The binder covered a patch of the target where a helix lay against a sheet, exposing aromatic and aliphatic side chains between loops rich in charged residues. The target was a DUF1795 domain-containing protein from Nakamurella, and the binder was a 64-residue minibinder with two helices.

Target sequence: MPVPVSIDVPMGSMARLDLGISLLVPLGWNIDGDENRIRLYGPEANGRRPSFTLLQGEPESDGEEWFTVFREQAVHRIALTAPGYEQLSVDRFVLSSFVDVTVLHYRRDEGEPVSQLQAYLWASSTRMLVADAATARALENRDLPVFDAILRSLRLLPV

Starting design: MKKGRMSAMEFFEEFLELMEGDLEYLLKKAEKGGLDAKEAEKEYDKIFDEWEEFMKKELERRRR

Structure prediction before any mutation:
């Protein structure tokens, strides 16, 4: 059961009308992306910046089933390939118009210990998303709640 | 110009590129341990190629 996240980090709204998405961005974070993705970077600490990346795709026929296979394969293969993999949690819930959201929290060692969130969001036959966020393991207690807050702020815009 | 929503396979390929950071780390670790970095990269390329082929087949099955 996911626990509601309450954080004291000031956040501002950002809308990407070209992507049909809005979300809250912590104040002071850098926004860096392109026409196909959103990337957010937090303030550097311990030689690392927390990052949050959002990708959006257009499903095909039976796309919800394909997306389910994609998610199951990703979770399985990350566990097999990520060095030092340790699963922290897997949560499933509904978020606004995203009718099936799965969030995987895990740790890995990418030359330094990393805490990571991946979210798999199904909305409709025209919208599927994946979010990928990472921070230093030493900062996970600070940054994972921020990532969760960003994630839970996601909204589809009517376009 | 395409904006905002990638095709299903483009979306999958972009997700794989997020995963490639782990590959670079593993290659550096293999080099430190005396393993051939080219052999480690080849092993990971095979894993990603097999996954991509699997997902492509699943997509085509659902187009019937």

Binding was never measured, and every structure and outcome here was computed. Each mutant was made from the best design so far, the incumbent, and compared with it.

## Mutant 1: D22I, E58V

Binder Asp22 formed a salt bridge with target Arg108 and lay against Pro83, near the like-charged Glu110. Binder Glu58 only grazed target Trp66 and Val69. Predicted affinity decreased, and the starting design stayed. Ile22 packed on target Ala82 and Arg108, and Val58 on Trp66, but binder Arg63 lost its salt bridge to target Glu60. Either edit could have been responsible.

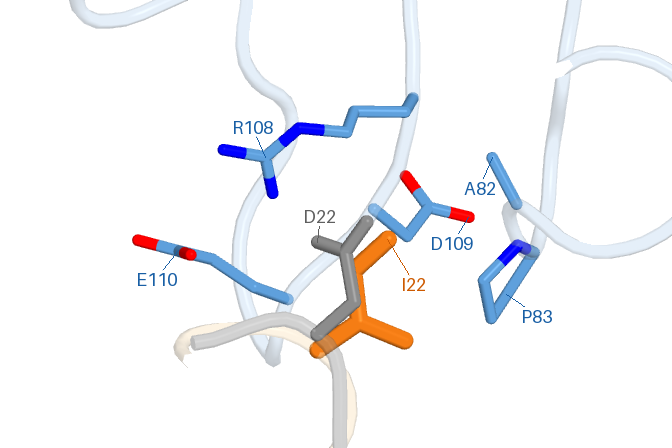
D22I beside target Ala82, Pro83 and Arg108, with the old side chain gray, the new one orange and target residues blue. Here and below, any dashes link polar atoms that lie close in one sampled model; only those that persist from model to model count as bonds in the text.

## Mutant 2: F11W, Y25W, E58D

Binder Phe11 nestled among target Leu55, Phe67, Phe70, Met128 and Val130. Binder Tyr25 rested on the target's Pro83 and Glu110 loops, while the binder's Glu58 hardly made contact. The combination was predicted to be strongly deleterious, and no reliable binding mode emerged. Tryptophan may have overfilled the Phe11 pocket, although the other edits could have contributed.

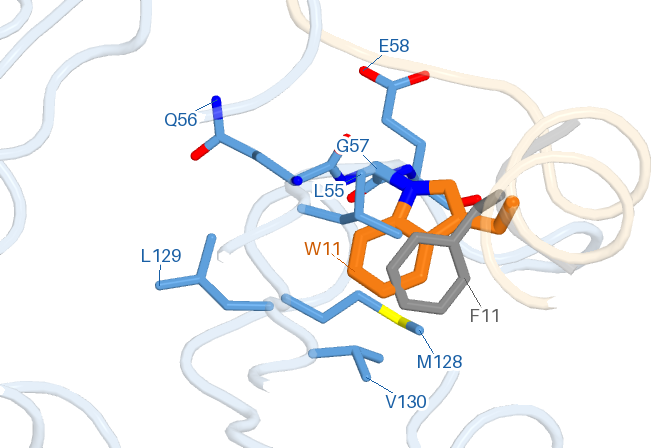
F11W with target Leu55, Met128 and Val130.

## Mutant 3: R5K, E14A, G21P

Binder Arg5 touched target Gln56 and Thr126 and sat near the like-charged Arg127. Binder Glu14 paired with target Arg37, and binder Gly21 brushed target Glu110. Predicted affinity increased, making this the incumbent. Lys5 no longer lay against target Arg127, Ala14 packed on Leu55, and Pro21 still scarcely met the target. Binder Glu17 took over the Arg37 salt bridge, so the design may have gained nonpolar contact without giving up an ion pair.

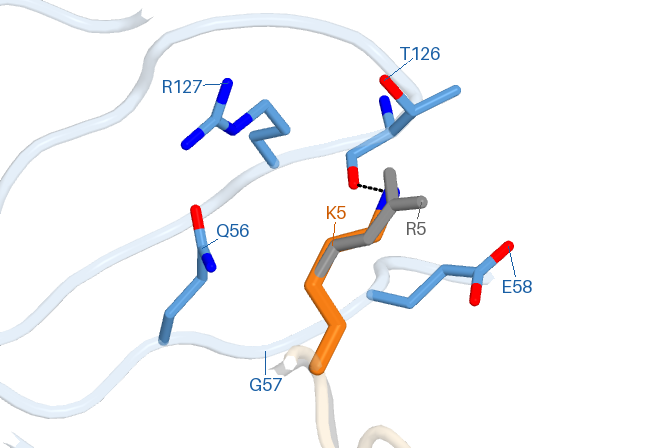
R5K with target Gln56, Thr126 and Arg127.

## Mutant 4: D22I

Binder Asp22 still sat between the attraction of target Arg108 and the repulsion of Glu110. Alone, this edit was predicted to be beneficial, and it was carried forward. Ile22 packed on target Ala82 and Arg108, while binder Tyr25 reached target Asp109 and binder Lys29 reached Pro83. Nonpolar packing apparently outweighed the salt bridge. That cast suspicion on E58V in mutant 1, though the background had also changed.

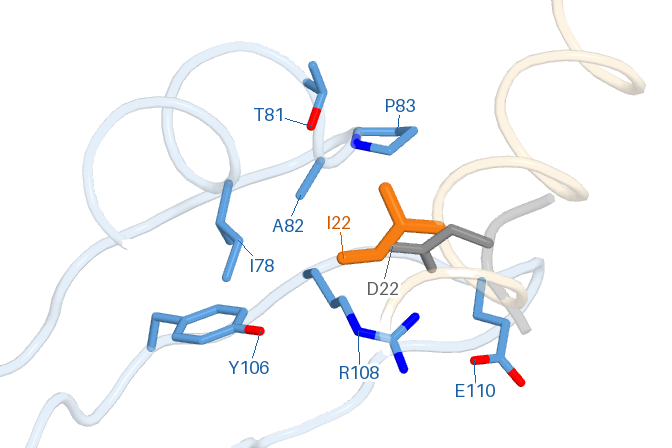
D22I with target Ile78, Ala82, Arg108 and Glu110.

## Mutant 5: R63P

Near the binder's end, Arg63 formed a salt bridge with target Glu60. The edit was predicted to be neutral and was not kept. Pro63 made no lasting contact, suggesting that this peripheral ion pair had added little.

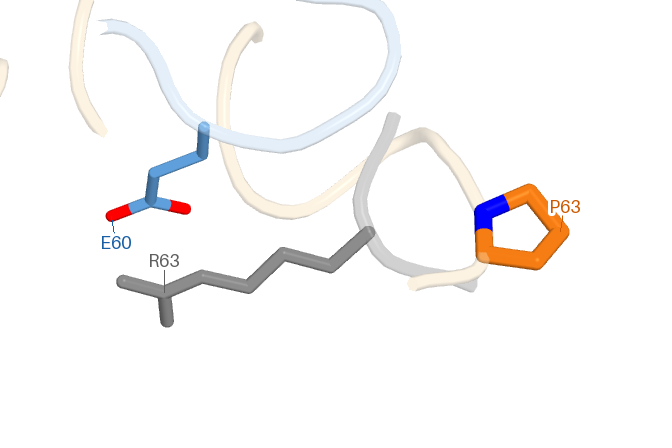
R63P with target Glu60.

## Mutant 6: K29A, M55E, L59W

Binder Lys29 leaned on target Pro83, binder Met55 covered target Trp66, Val69 and Phe70, and binder Leu59 met target Glu60 and Trp66. Predicted affinity decreased sharply. Ala29 lost contact, Trp59 kept leucine's partners, and Glu55 hydrogen-bonded to target Trp66 but left Val69 and Phe70. Placing a charge on that hydrophobic patch was a plausible cause, though it was not tested separately.

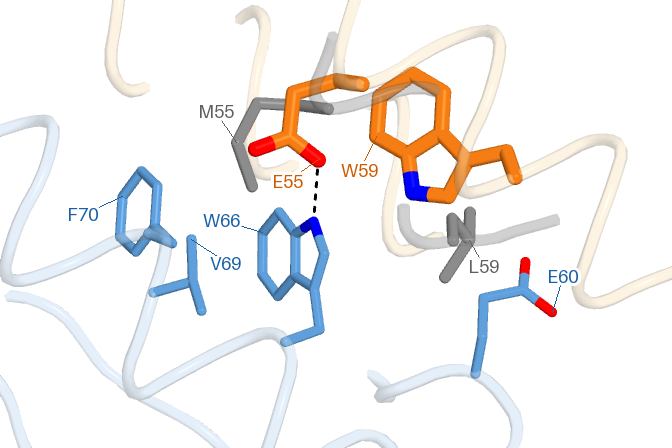
M55E and L59W with target Glu60, Trp66, Val69 and Phe70.

## Mutant 7: W51V

Binder Trp51 lay across Gln73, Ala74 and Arg77 of the target helix. Valine was predicted to be highly deleterious. It only skimmed target Gln73, probably being too short to replace the broad face of the indole ring.

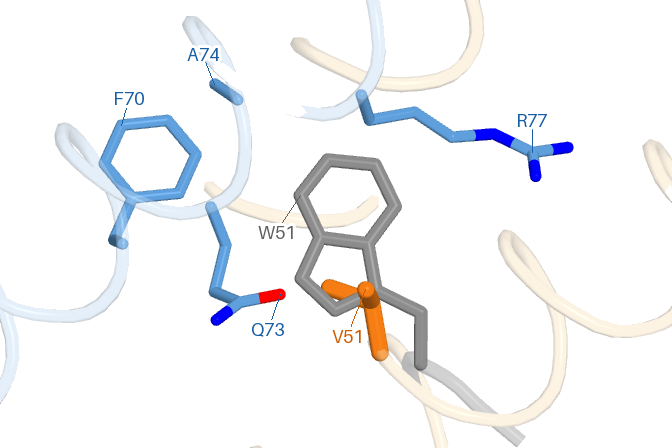
W51V with target Gln73, Ala74 and Arg77.

## Mutant 8: Y25E, Y44F

Binder Tyr25 touched target Pro83 and the loop from Asp109 to Gly111, hydrogen-bonding to Asp109. Binder Tyr44 had no persistent contact in the incumbent. The pair was predicted to be beneficial and became the incumbent. Glu25 kept most of the packing and hydrogen-bonded to the backbone of target Gly111, while Phe44 stayed clear. The new bond may have helped despite the acidic neighbors, but neither edit was isolated.

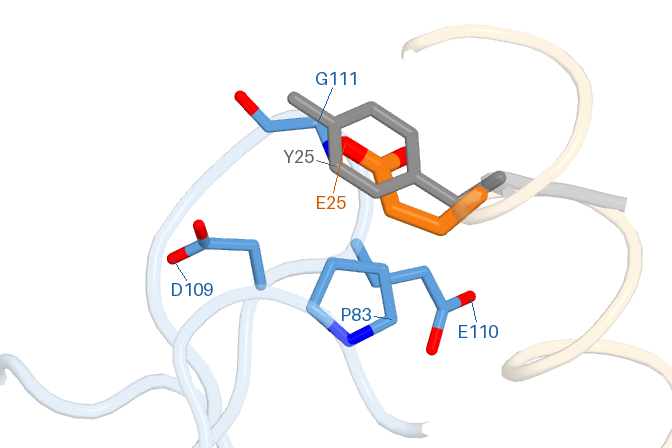
Y25E with target Pro83, Asp109, Glu110 and Gly111.

## Mutant 9: M6K, K29E, E58Y

Binder Met6 packed on target Asn36 and Leu55, binder Lys29 now paired with target Asp109, and binder Glu58 grazed target Trp66. Together the edits were predicted to be deleterious. Lys6 left target Leu55 and approached the positive Arg37, and Glu29 lost the salt bridge. These poorer charge matches may have outweighed the contacts Tyr58 made with target Glu65, Trp66 and Val69.

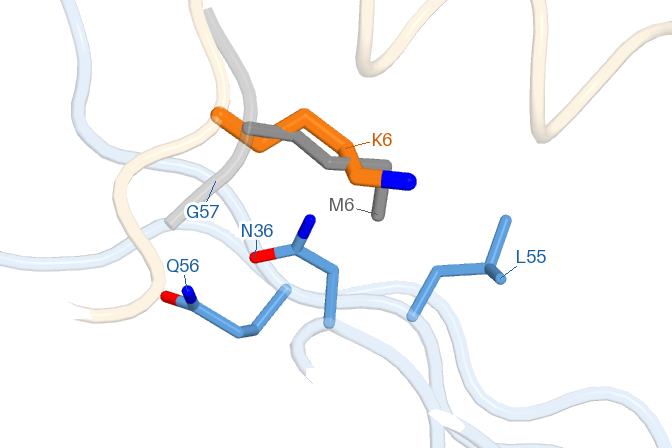
M6K with target Asn36, Leu55 and Gln56.

## Mutant 10: A8N, I47V

Binder Ala8 sat against target Trp66, and binder Ile47 hardly reached target Arg77. A large decrease in predicted affinity followed. Asn8 hydrogen-bonded to the backbone of target Glu60, and Val47 contacted Arg77 and Thr81. However, binder Met55 lost its hydrogen bond to target Trp66 and binder Arg62 its packing there, hinting at a disturbance around that ring.

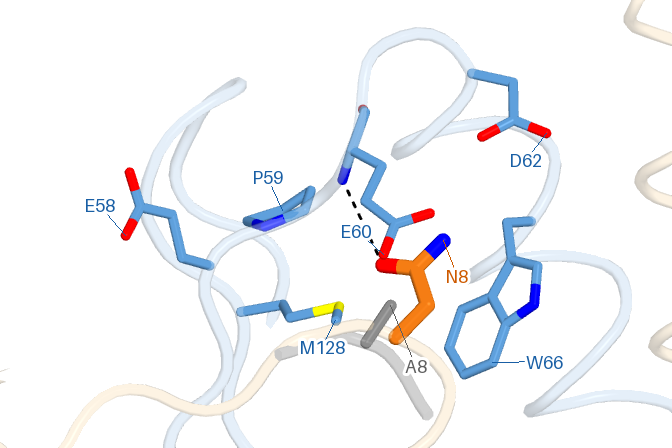
A8N with target Pro59, Glu60 and Trp66.

## Mutant 11: M6L, A8N

Binder Met6 touched target Asn36 and Leu55 and paired its backbone with target Glu58, while binder Ala8 abutted target Trp66. Here the prediction was strongly deleterious. Leu6 kept the backbone pairing and extended it to target Gln56, but missed Leu55. Asn8 again reached target Glu60 and binder Met55 again lost its hydrogen bond, implicating the shared edit.

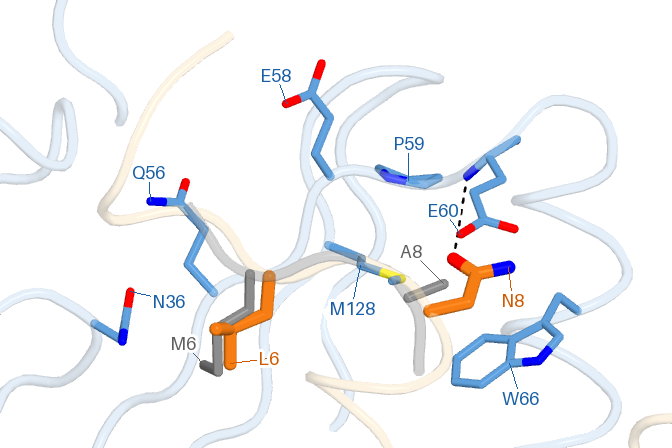
M6L and A8N with target Asn36, Gln56, Glu60 and Trp66.

## Mutant 12: F11I, F15Y, I47M

Binder Phe11 filled its hydrophobic pocket, and binder Phe15 packed on target Phe70, Ala74, Gln118, Tyr120 and Val130. Binder Ile47 was marginal to the interface. Predicted affinity decreased steeply, and the binder could not be placed with confidence. Isoleucine may have underfilled the pocket, or tyrosine may have buried an unpaired hydroxyl.

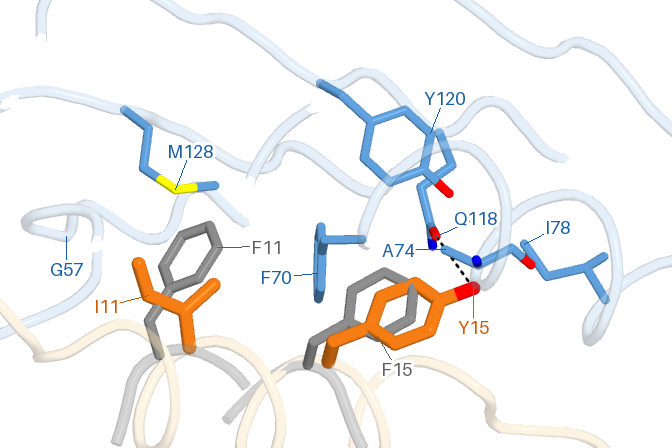
F15Y and F11I with target Phe70, Ala74, Tyr120 and Met128.

## Mutant 13: A8N

This time only binder Ala8, the small neighbor of target Trp66, was changed. The edit was predicted to be severely deleterious by itself. Asn8 bonded to the target Glu60 backbone, but binder Met55 and Arg62 each lost an interaction with target Trp66. The larger, polar amide probably disrupted a snug fit, costing more than its hydrogen bond returned.

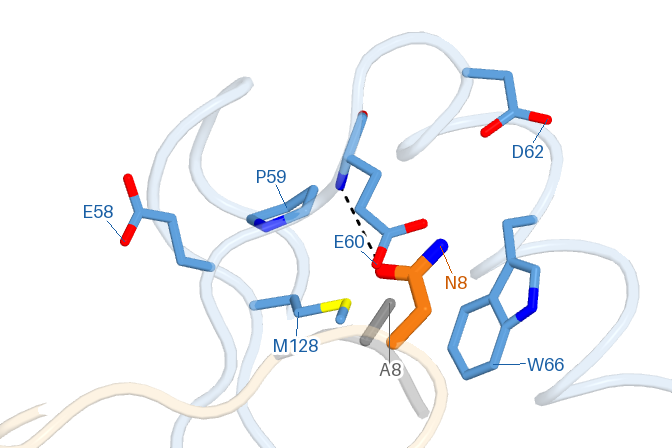
A8N with target Glu60, Asp62 and Trp66.

## Mutant 14: F11V, E17M, L18I

Binder Phe11 occupied the pocket, binder Glu17 paired with target Arg37, and binder Leu18 rested on target Thr53, Leu55 and Asp132. Predicted affinity decreased greatly, leaving no dependable model of the complex. A cavity at position 11, a lost ion pair and helix strain from beta-branched residues were all possible causes.

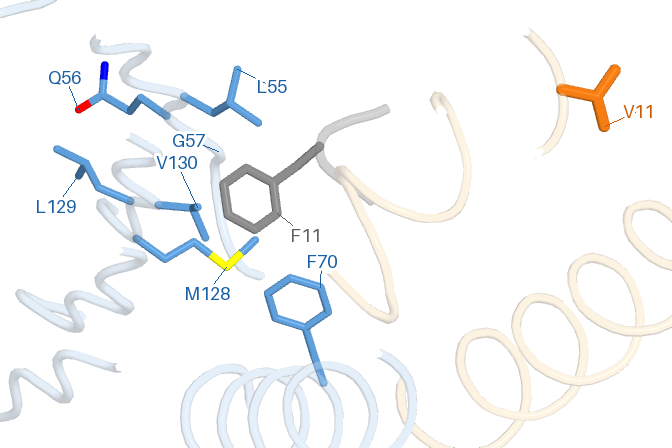
F11V, laid onto the earlier design's pose, with target Leu55, Phe70 and Val130.

## Mutant 15: A8N, K29R

Binder Ala8 touched target Trp66, and binder Lys29 touched target Pro83 and Asp109. The two edits were predicted to be heavily deleterious. Arg29 preserved lysine's packing and salt bridge, whereas Asn8 reached target Glu60 as before. A8N was probably enough to explain the loss.

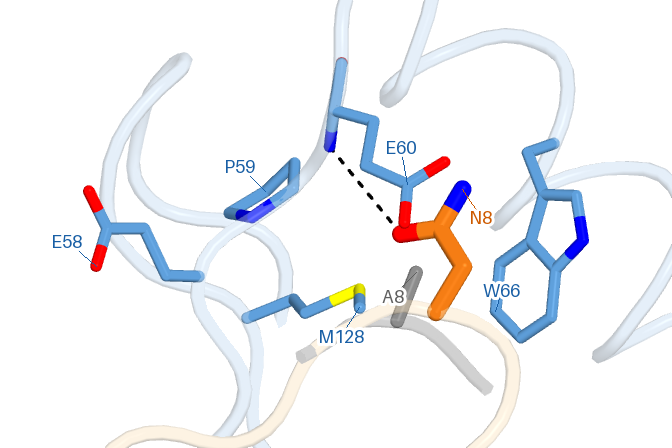
A8N with target Glu58, Glu60 and Trp66.

## Mutant 16: M6F, L59V

Binder Met6 lay on target Asn36 and Leu55, and binder Leu59 on target Glu60 and Trp66. Predicted affinity decreased. Phe6 retained its backbone pairing but lost target Leu55, as lysine and leucine had, and the shorter Val59 no longer reached Glu60. Either loss of packing might have mattered.

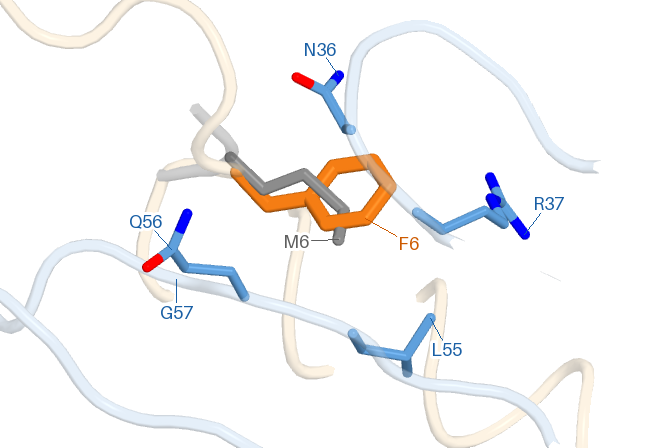
M6F with target Asn36, Arg37 and Leu55.

## Mutant 17: F12W

Binder Phe12 packed on target Phe70. Enlarging the ring was predicted to be strongly deleterious. Trp12 touched target Trp66 as well, but binder Met55, Leu59 and Arg62 each gave up a contact. The extra bulk may have nudged the binder's second helix out of place.

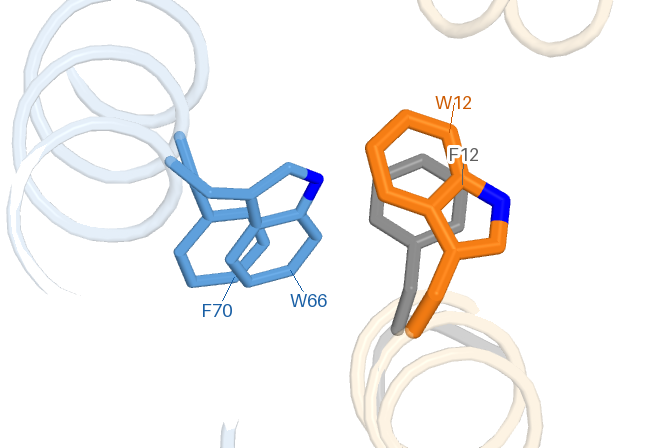
F12W with target Trp66 and Phe70.

## Mutant 18: G4E, F11L, F15H

Binder Gly4 lay loosely near target Leu19, Glu35 and Asn36, while binder Phe11 and Phe15 flanked target Phe70 and Val130. The decrease in predicted affinity was large, and no credible bound arrangement was found. A smaller residue at 11 and a more polar ring at 15 probably weakened the hydrophobic center, though G4E could not be excluded.

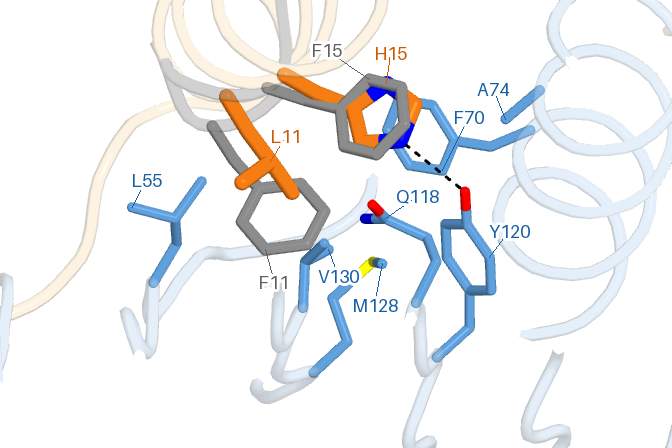
F11L and F15H with target Leu55, Phe70, Tyr120 and Val130.

## What the predictions favored

The best design was mutant 8, carrying R5K, E14A, G21P, D22I, Y25E and Y44F. Its interface was modelled with confidence, and its predicted affinity was far above that of the starting design.

Final design: MKKGKMSAMEFFEAFLELMEPILEELLKKAEKGGLDAKEAEKEFDKIFDEWEEFMKKELERRRR

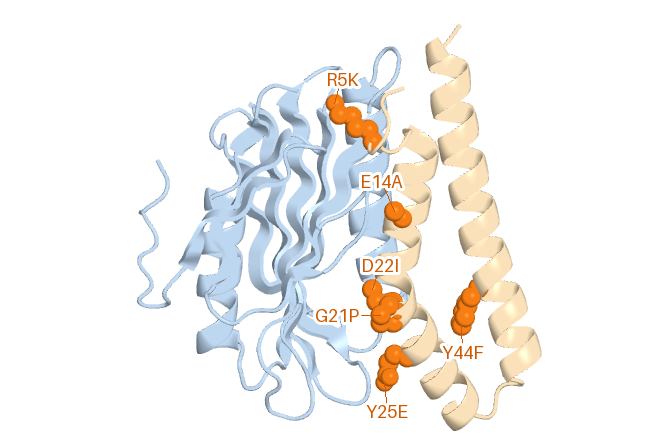
The final complex, with the target pale blue, the binder pale orange and side chains changed from the start as orange spheres.

The predictions favored a hydrophobic center with phenylalanine at binder positions 11 and 15, although neither was edited alone. Single edits supported small Ala8 beside target Trp66, phenylalanine over tryptophan at 12, broad Trp51 against the target helix, and nonpolar Ile22 by target Ala82 and Arg108. Combined edits gave weaker support to methionine at binder positions 6 and 55.

At the rim, the best model paired binder Glu17 with target Arg37, binder Glu25 with the target Gly111 backbone, and binder Lys29 with target Asp109, while the binder's Arg63 salt bridge appeared dispensable. The predictions argued against resizing the central aromatics, placing charge on hydrophobic patches, and crowding target Trp66, even in exchange for a new hydrogen bond.